User: How can a nanobody grip a surface where acidic side chains, arginines and exposed hydrophobic groups lie side by side? The target is an SCP2 domain-containing protein from Parvularcula.

Target: MVDEDIIDAAHTFFISSFEGVIRIEVLDATFALWIDGRGTGMPLISRDPPADLQSHFCLWRVDYIDLMPILREGARRLEASFITGRLAISGDMGVMARLEIGDG

Starting nanobody: EVQLVESGGGVVQPGGSLRLSCAASGFTFSDVNMYWYRQAAGIERELIAAINSDGDIVYVDSVKGRFTISRDNSENTMYLQMNSLRAEDTGLYYCARRGYSRIGGMPIIGELSWGQGTLVTVSS

Predicted structure:
């Protein structure tokens, strides 16, 4: 299920740097997506791990069916998904405090 | 005990239609994500459609426009309407559900639970 729709949705959700890296492990579709927010502009989004990674990243574990609404609807859906257990977050949790999300 | 029972499989000609059902018990059906997977001979199971507790739906590209997933929470049943069937749709069709839990307040995303499958054969 890795396609242009999820990449496009991720670009609308991750709109600014956040001094870290997120790995999104998409469980039902068995792939991962890497969000490199270490630069000074728009985060880089890739199926491949970013260069110079020091094995310190924020890990999201989620099914595709729940991830797409998060990426499309933004912060309220992200929070609701975390609270209900549909999204598991671990690792470099400080990234979550620095996120700026593009839901308006 | 979680139980998922698929039905509705059979033999159909190319271009035909079938409707699969998945009867569920042993959990709060309206609270969970439900899935259809299929398995052709010699291939691992592949996800083909999903529907979450909020009614959001996804399909893989190979079935978009031909298959429709739905759920009836009052009957604890999920459906897959399959139209314009092709030979490559032949396989064993499984329903599945994802369990969620919390341990010490920490969310735990569980393994999929599976039905035994229903066979769909598309042949002329």
């Amino acid at each position: 299920m890795v396609d242009e729709d999820i990449i496009d949705a991720a670009h609308t959700f991750f709109i600014s740097s956040f001094e870290g890296v997120i790995r999104i492990e998409v469980l039902d579709a068995t792939f991962a997506l890497w969000i490199d927010g270490r630069g000074t502009g728009m985060p880089l989004i890739s199926r491949d791990p970013p260069a110079d990674l020091q094995s310190h990243f924020c890990l999201w574990r989620v099914d595709y069916i729940d991830l797409m609404p998060i990426l499309r609807e933004g912060a309220r859906r992200l929070e609701a998904s975390f609270i209900t257990g549909r999204l598991a977050i671990s690792g470099d949790m400080g990234v979550m405090a620095r996120l700026e999300i593009g839901d308006g | 005990e979680v139980q998922l029972v698929e039905s509705g499989g059979g033999v159909v000609q190319p271009g035909g239609s079938l409707r699969l059902s998945c009867a569920a018990s042993g959990f709060t059906f309206s609270d969970v994500n439900m899935y259809w997977y299929r398995q052709a001979a010699g291939i691992e199971r592949e996800l083909i459609a999903a529907i979450n507790s909020d009614g959001d739906i996804v399909y893989v590209d190979s079935v978009k426009g031909r298959f429709t997933i739905s759920r009836d929470n009052s009957e604890n049943t999920m459906y897959l309407q399959m139209n314009s069937l092709r030979a490559e749709d032949t396989g064993l069709y499984y329903c599945a559900r994802r369990g969620y839990s919390r341990i010490g307040g920490m969310p735990i995303i569980g393994e999929l639970s599976w039905g035994q499958g229903t066979l769909v054969t598309v042949s002329s």

Advisor: It must cover the greasy groups while giving the charges partners. Initially, CDR2 lies against target Ile65 and pairs with target Arg77, while polar side chains meet target Asp63 and Asp66. Numbering is sequential along each chain, not by an antibody scheme. All structures, and all verdicts on whether binding rises, falls or holds, are computed rather than measured. Each round mutates the incumbent, the best nanobody so far, and is compared with it.

User: What do Asn52→Tyr and Val58→Trp do in CDR2?

Advisor: Asn52 touches target Ile65 and hydrogen-bonds to its backbone and to target Asp66; Val58 rests on target Met1, Tyr64 and Ile65. The pair is predicted to weaken binding greatly. No reliable complex emerges. The rings may be too bulky, though neither is tested alone.

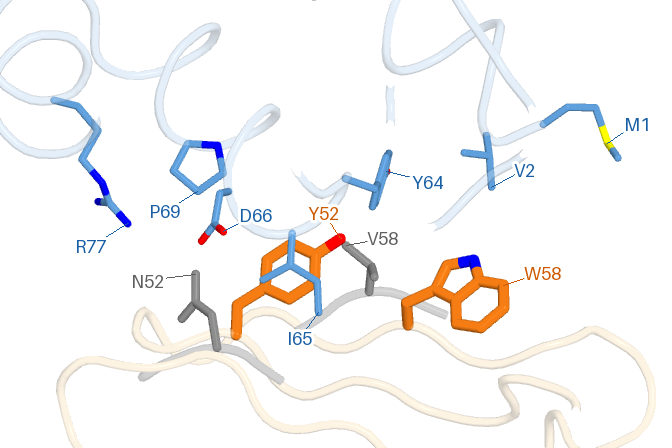
Asn52→Tyr and Val58→Trp near target Tyr64, Ile65 and Asp66, with old side chains gray, new ones orange and target residues blue. Each close-up shows one of several predicted models, with close polar atoms joined by dashes; the discussion ignores those that don't recur across predictions.

User: And Asn52→Leu alone?

Advisor: Replacing the amide that bonds to target Ile65 and Asp66 is predicted to diminish binding sharply, leaving the pose uncertain. Leucine is similar in size, so lost hydrogen bonding is a likely cause.

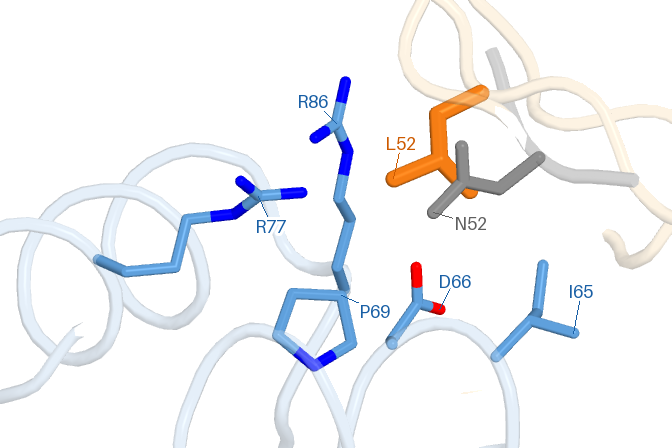
Asn52→Leu near target Ile65 and Asp66.

User: What about Asn33→Lys in CDR1?

Advisor: Asn33 also hydrogen-bonds to target Asp66. This mutation is predicted to weaken binding severely, with no dependable placement. Lysine complements the charge but may be too long for the space.

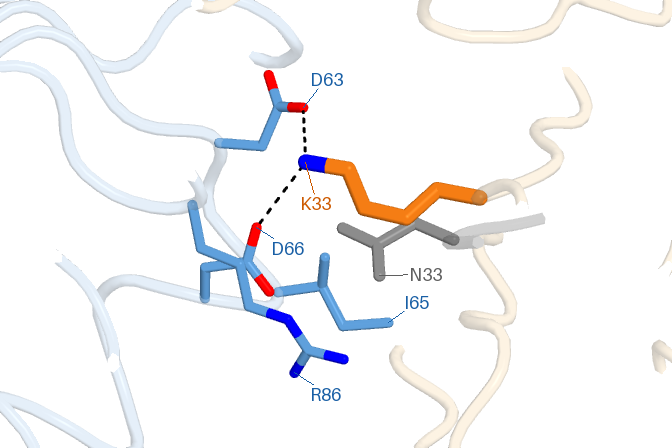
Asn33→Lys beside target Asp63 and Asp66.

User: How does Ile57→Thr fare?

Advisor: Ile57, in CDR2, only grazes target Ile65. Binding is predicted to stay about level, so the incumbent remains. Threonine is equally peripheral, which may explain the tolerance. Elsewhere, binder Tyr100 gains contact with target Gly85, and binder Arg102 loses its bond to target Phe82.

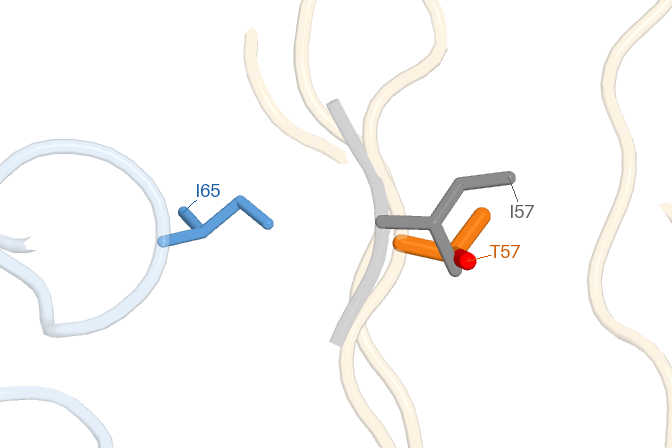
Ile57→Thr beside target Ile65.

User: Tyr100→His with Gly110→Ser, in CDR3?

Advisor: Tyr100 hydrogen-bonds to target Asp66 and leans on target Arg86; Gly110 has no lasting contact. Predicted binding is essentially unchanged, and neither mutation is kept. Histidine touches target Gly85 and Arg86, hydrogen-bonding to the latter. Target Asp28 gains a salt bridge to binder Arg98 but loses binder Tyr37 and Leu47, so gains and losses may cancel.

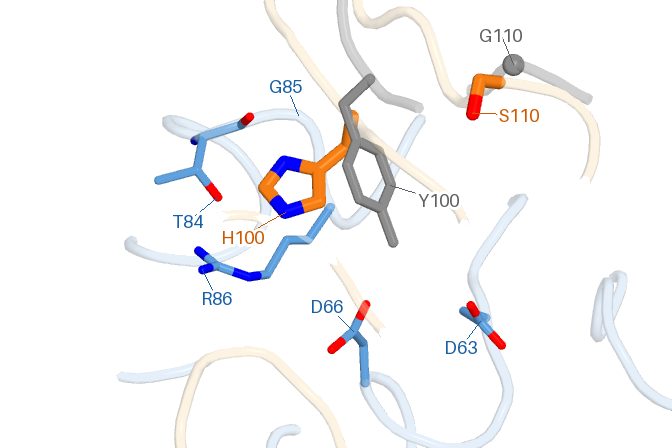
Tyr100→His and Gly110→Ser with target Asp66, Gly85 and Arg86.

User: What happens with Val58→Pro?

Advisor: Val58 covers target Met1, Tyr64 and Ile65. Proline is predicted to diminish binding. It contacts target Ile65 and Met68, while binder Asn52 loses its bond to target Asp66, perhaps because proline distorts the CDR2 backbone.

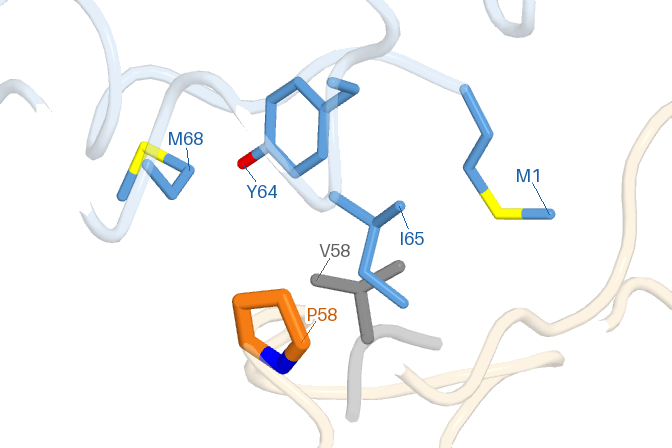
Val58→Pro among target Met1, Tyr64, Ile65 and Met68.

User: And Ser53→Thr?

Advisor: Ser53, in CDR2, hydrogen-bonds to target Arg86. The mutation is predicted to strengthen binding and joins the incumbent. Threonine only brushes that arginine here, while binder Tyr35 gains packing against target Asp63. The contacts do not clearly explain the gain; a branched side chain might steady the loop.

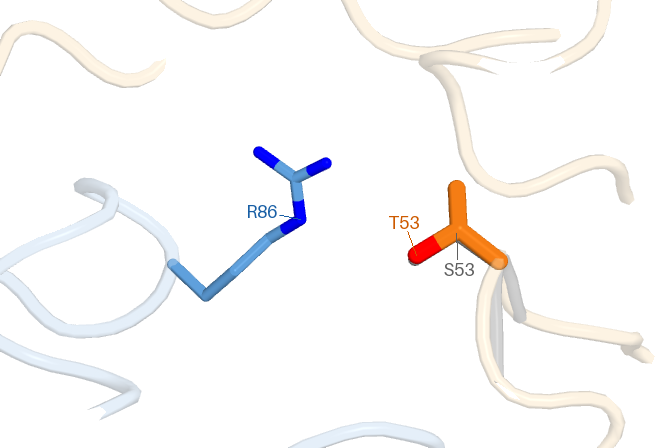
Ser53→Thr beside target Arg86.

User: What about Arg98→Lys with Arg102→Ala?

Advisor: In CDR3, Arg98 touches target Leu27 and forms a salt bridge with target Asp63; Arg102 bonds to the backbone of target Phe82 and Ile83. Together the mutations are predicted to weaken binding drastically. No trustworthy pose results. Both shorten the side chain and remove a guanidinium group, and either loss could be responsible.

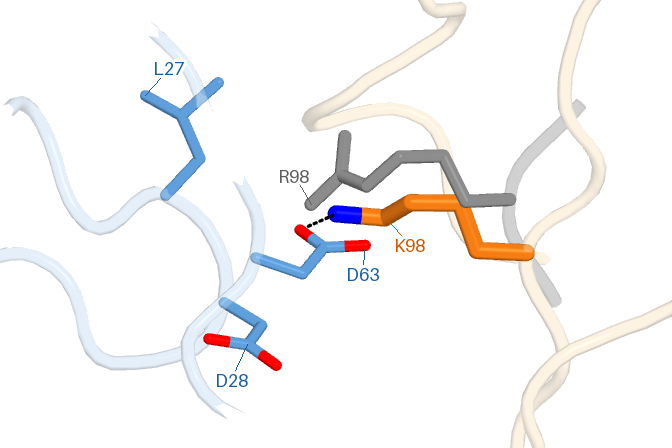
Arg98→Lys near target Leu27, Asp28 and Asp63.

User: Pro107→Ser with Leu112→Asp?

Advisor: Pro107 sits against target Gly85, while Leu112, also in CDR3, makes no persistent contact. This combination is predicted to diminish binding greatly, and the complex is unresolved. Added flexibility or the new charge might upset the loop's shape.

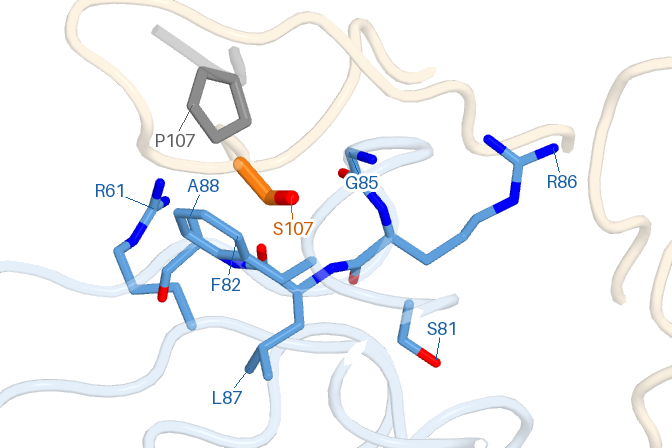
Pro107→Ser, laid onto the earlier design's pose, near target Phe82, Gly85 and Arg86.

User: How about Tyr35→Glu with Arg98→Lys?

Advisor: Tyr35, in CDR1, lies against target Asp28, Asp63 and Ile65, and hydrogen-bonds to target Asp63, the salt-bridge partner of binder Arg98. The pair is predicted to weaken binding severely. No convincing arrangement appears. Glutamate plausibly repels the aspartates, although lysine may contribute too.

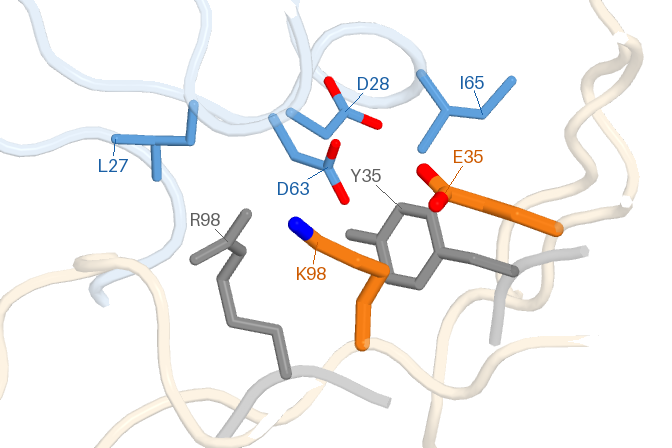
Tyr35→Glu and Arg98→Lys near target Leu27, Asp28, Asp63 and Ile65.

User: What does Ala50→Gly do?

Advisor: The methyl of Ala50, in CDR2, meets target Ile65. Removing it is predicted to leave binding much the same, and the incumbent keeps alanine. Glycine hardly reaches that isoleucine, and binder Val60 loses touch with target Met1, suggesting that these contacts matter little.

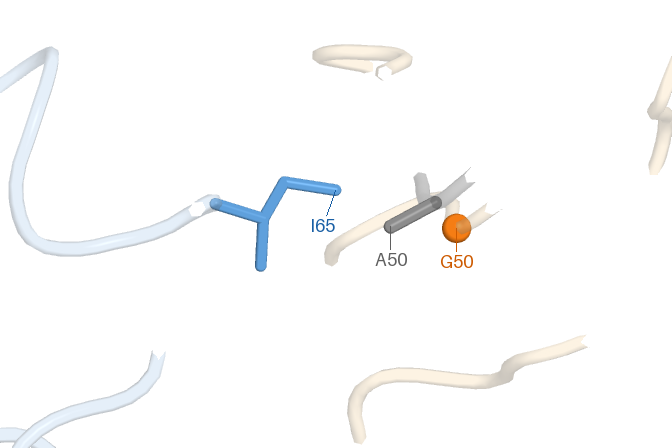
Ala50→Gly beside target Ile65.

User: Asp31→Thr with Asn33→Val, in CDR1?

Advisor: Asp31 bonds through its backbone to target Arg86, and Asn33 bonds to target Asp66. These mutations are predicted to diminish binding steeply, with no settled pose. Valine's side chain cannot hydrogen-bond, a plausible cause, but its effect cannot be separated from threonine's.

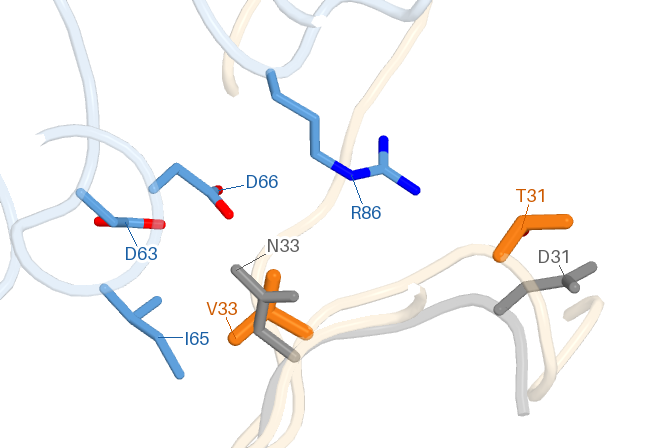
Asp31→Thr and Asn33→Val near target Asp66 and Arg86.

User: And Tyr35→Arg?

Advisor: Tyr35 spans target Asp28, Asp63 and Ile65. Arginine is predicted to weaken binding. It forms salt bridges with both aspartates but gives up the isoleucine, and binder Asp31 and Asn52 lose hydrogen bonds. Matching charge apparently cannot replace the ring's fit.

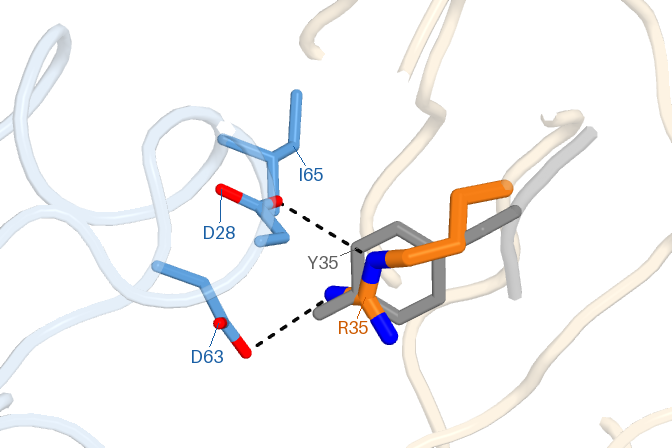
Tyr35→Arg among target Asp28, Asp63 and Ile65.

User: What about Asn52→Gln?

Advisor: Asn52 still touches target Ile65 and bonds to target Asp66. Glutamine is predicted to diminish binding greatly, and the nanobody cannot be placed reliably. The amide survives but reaches farther; taken with leucine, this suggests that both length and polarity matter.

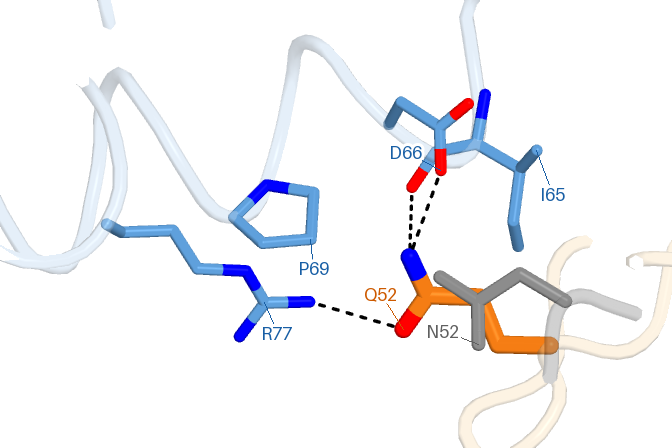
Asn52→Gln near target Ile65 and Asp66.

User: How does Ser101→Gly fare?

Advisor: Ser101, in CDR3, has no stable contact with the target. The mutation is predicted to boost binding and is carried forward. Glycine has none either, so contacts offer no explanation. It may allow a backbone turn that suits the bound loop.

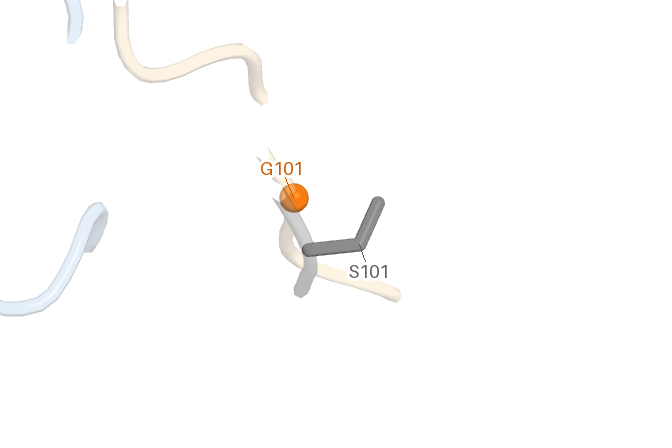
Ser101→Gly, with no target residue close enough to draw.

User: Tyr35→Thr with Arg98→Thr?

Advisor: Both original residues engage target Asp63, with Tyr35 also covering target Asp28 and Ile65, and Arg98 target Leu27. The pair is predicted to weaken binding sharply. No credible pose remains; threonines are probably too short to reach these partners.

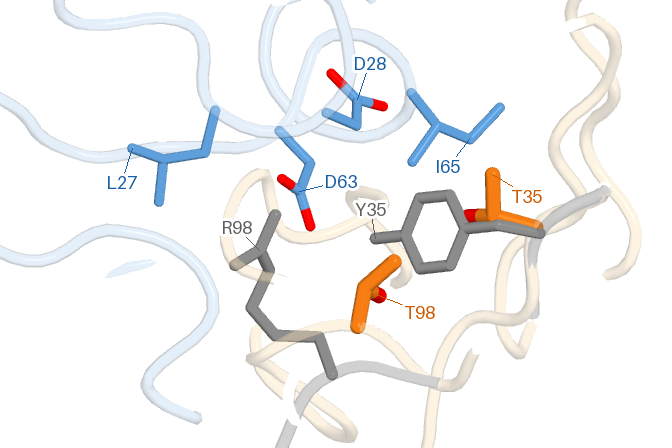
Tyr35→Thr and Arg98→Thr, laid onto the earlier design's pose, near target Leu27, Asp28, Asp63 and Ile65.

User: And Arg98→His by itself?

Advisor: Arg98 rests on target Leu27 and pairs with target Asp63. Histidine is predicted to diminish binding severely, leaving the geometry unclear. Shorter and mostly neutral, it probably cannot maintain the salt bridge.

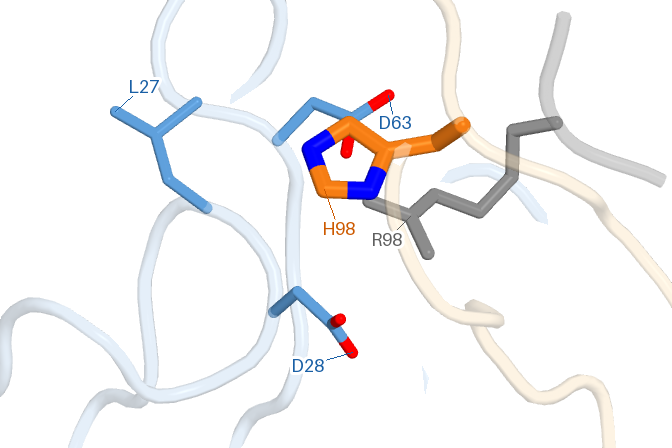
Arg98→His near target Leu27, Asp28 and Asp63.

User: What does Pro107→Phe do?

Advisor: In this incumbent, Pro107 contacts target Phe82. The mutation is predicted to weaken binding. The new ring spreads over target Ile83, Thr84 and Gly85, while binder Leu47 loses target Ala29. Proline's backbone constraint may be worth more than broader contact.

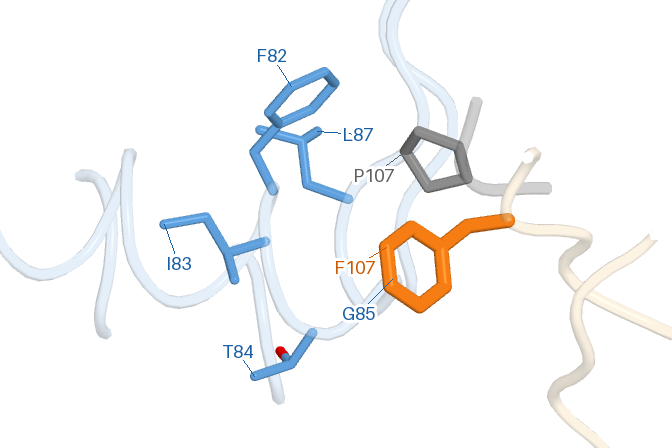
Pro107→Phe near target Phe82, Ile83, Thr84 and Gly85.

User: How about Tyr100→Met with Ile108→Thr?

Advisor: Tyr100 lies against target Arg86, and Ile108 skims target Gly85. This CDR3 pair is predicted to strengthen binding and enters the incumbent. Both new residues touch only lightly, Met100 at target Thr84 and Gly85, Thr108 at target Gly85 and Ala88. However, binder Ile109 gains a backbone-to-backbone hydrogen bond with target Gly85 and trades target Ala88 for Val62. Binder Pro107 meets target Thr84, while binder Asp31 releases target Arg86. The loop may seat better, though neither mutation can be credited alone.

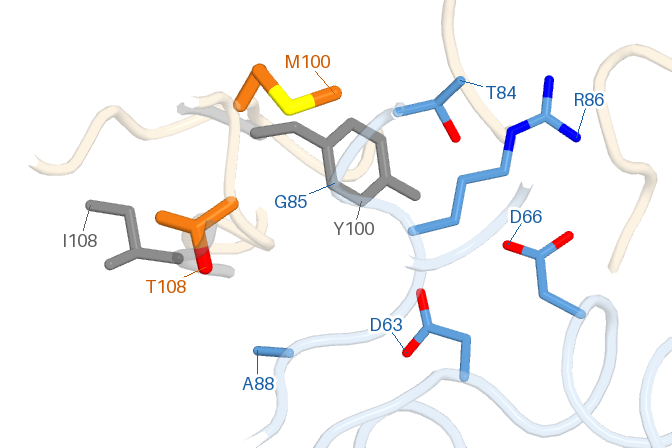
Tyr100→Met and Ile108→Thr near target Thr84, Gly85, Arg86 and Ala88.

User: Which design is best overall?

Advisor: The one combining Ser53→Thr, Tyr100→Met, Ser101→Gly and Ile108→Thr. Together they are predicted to boost binding greatly over the start, and the interface is modelled with confidence.

Final nanobody: EVQLVESGGGVVQPGGSLRLSCAASGFTFSDVNMYWYRQAAGIERELIAAINTDGDIVYVDSVKGRFTISRDNSENTMYLQMNSLRAEDTGLYYCARRGMGRIGGMPTIGELSWGQGTLVTVSS

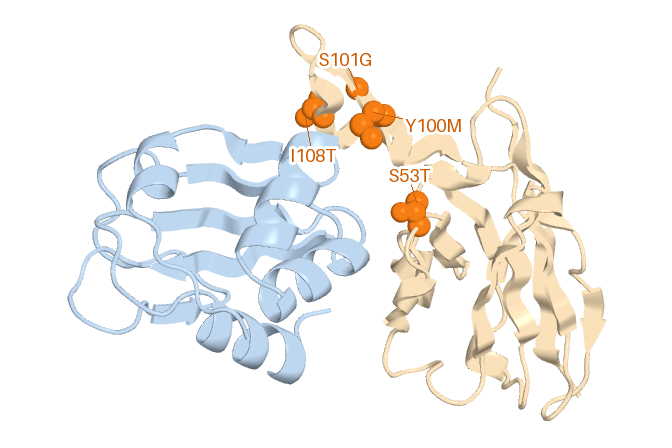
The final complex, with the target pale blue, the binder pale orange and side chains that differ from the start as orange spheres.

User: So what does this target want from a binder?

Advisor: The predictions favor closely fitted partners for target Asp63, Ile65 and Asp66. On the binder, that means short amides at Asn52 and probably Asn33, an aromatic ring with a hydroxyl at Tyr35, a long cation at Arg98 and a compact hydrophobic group at Val58. Around this core, binder Asp54 and Asp56 pair with target Arg77, and in the final model binder Thr53 and Asp54 engage target Arg86. In CDR3, the favored loop keeps Pro107, carries Met100, Gly101 and Thr108, and sets Ile109 against target Leu27, Arg61 and Val62.

The predictions disfavor lengthening the binder's core asparagines or making them nonpolar, trading Tyr35 for a charge, shortening Arg98, putting proline at position 58 or replacing Pro107. The predicted gains come from changes around an intact core, possibly through loop shape.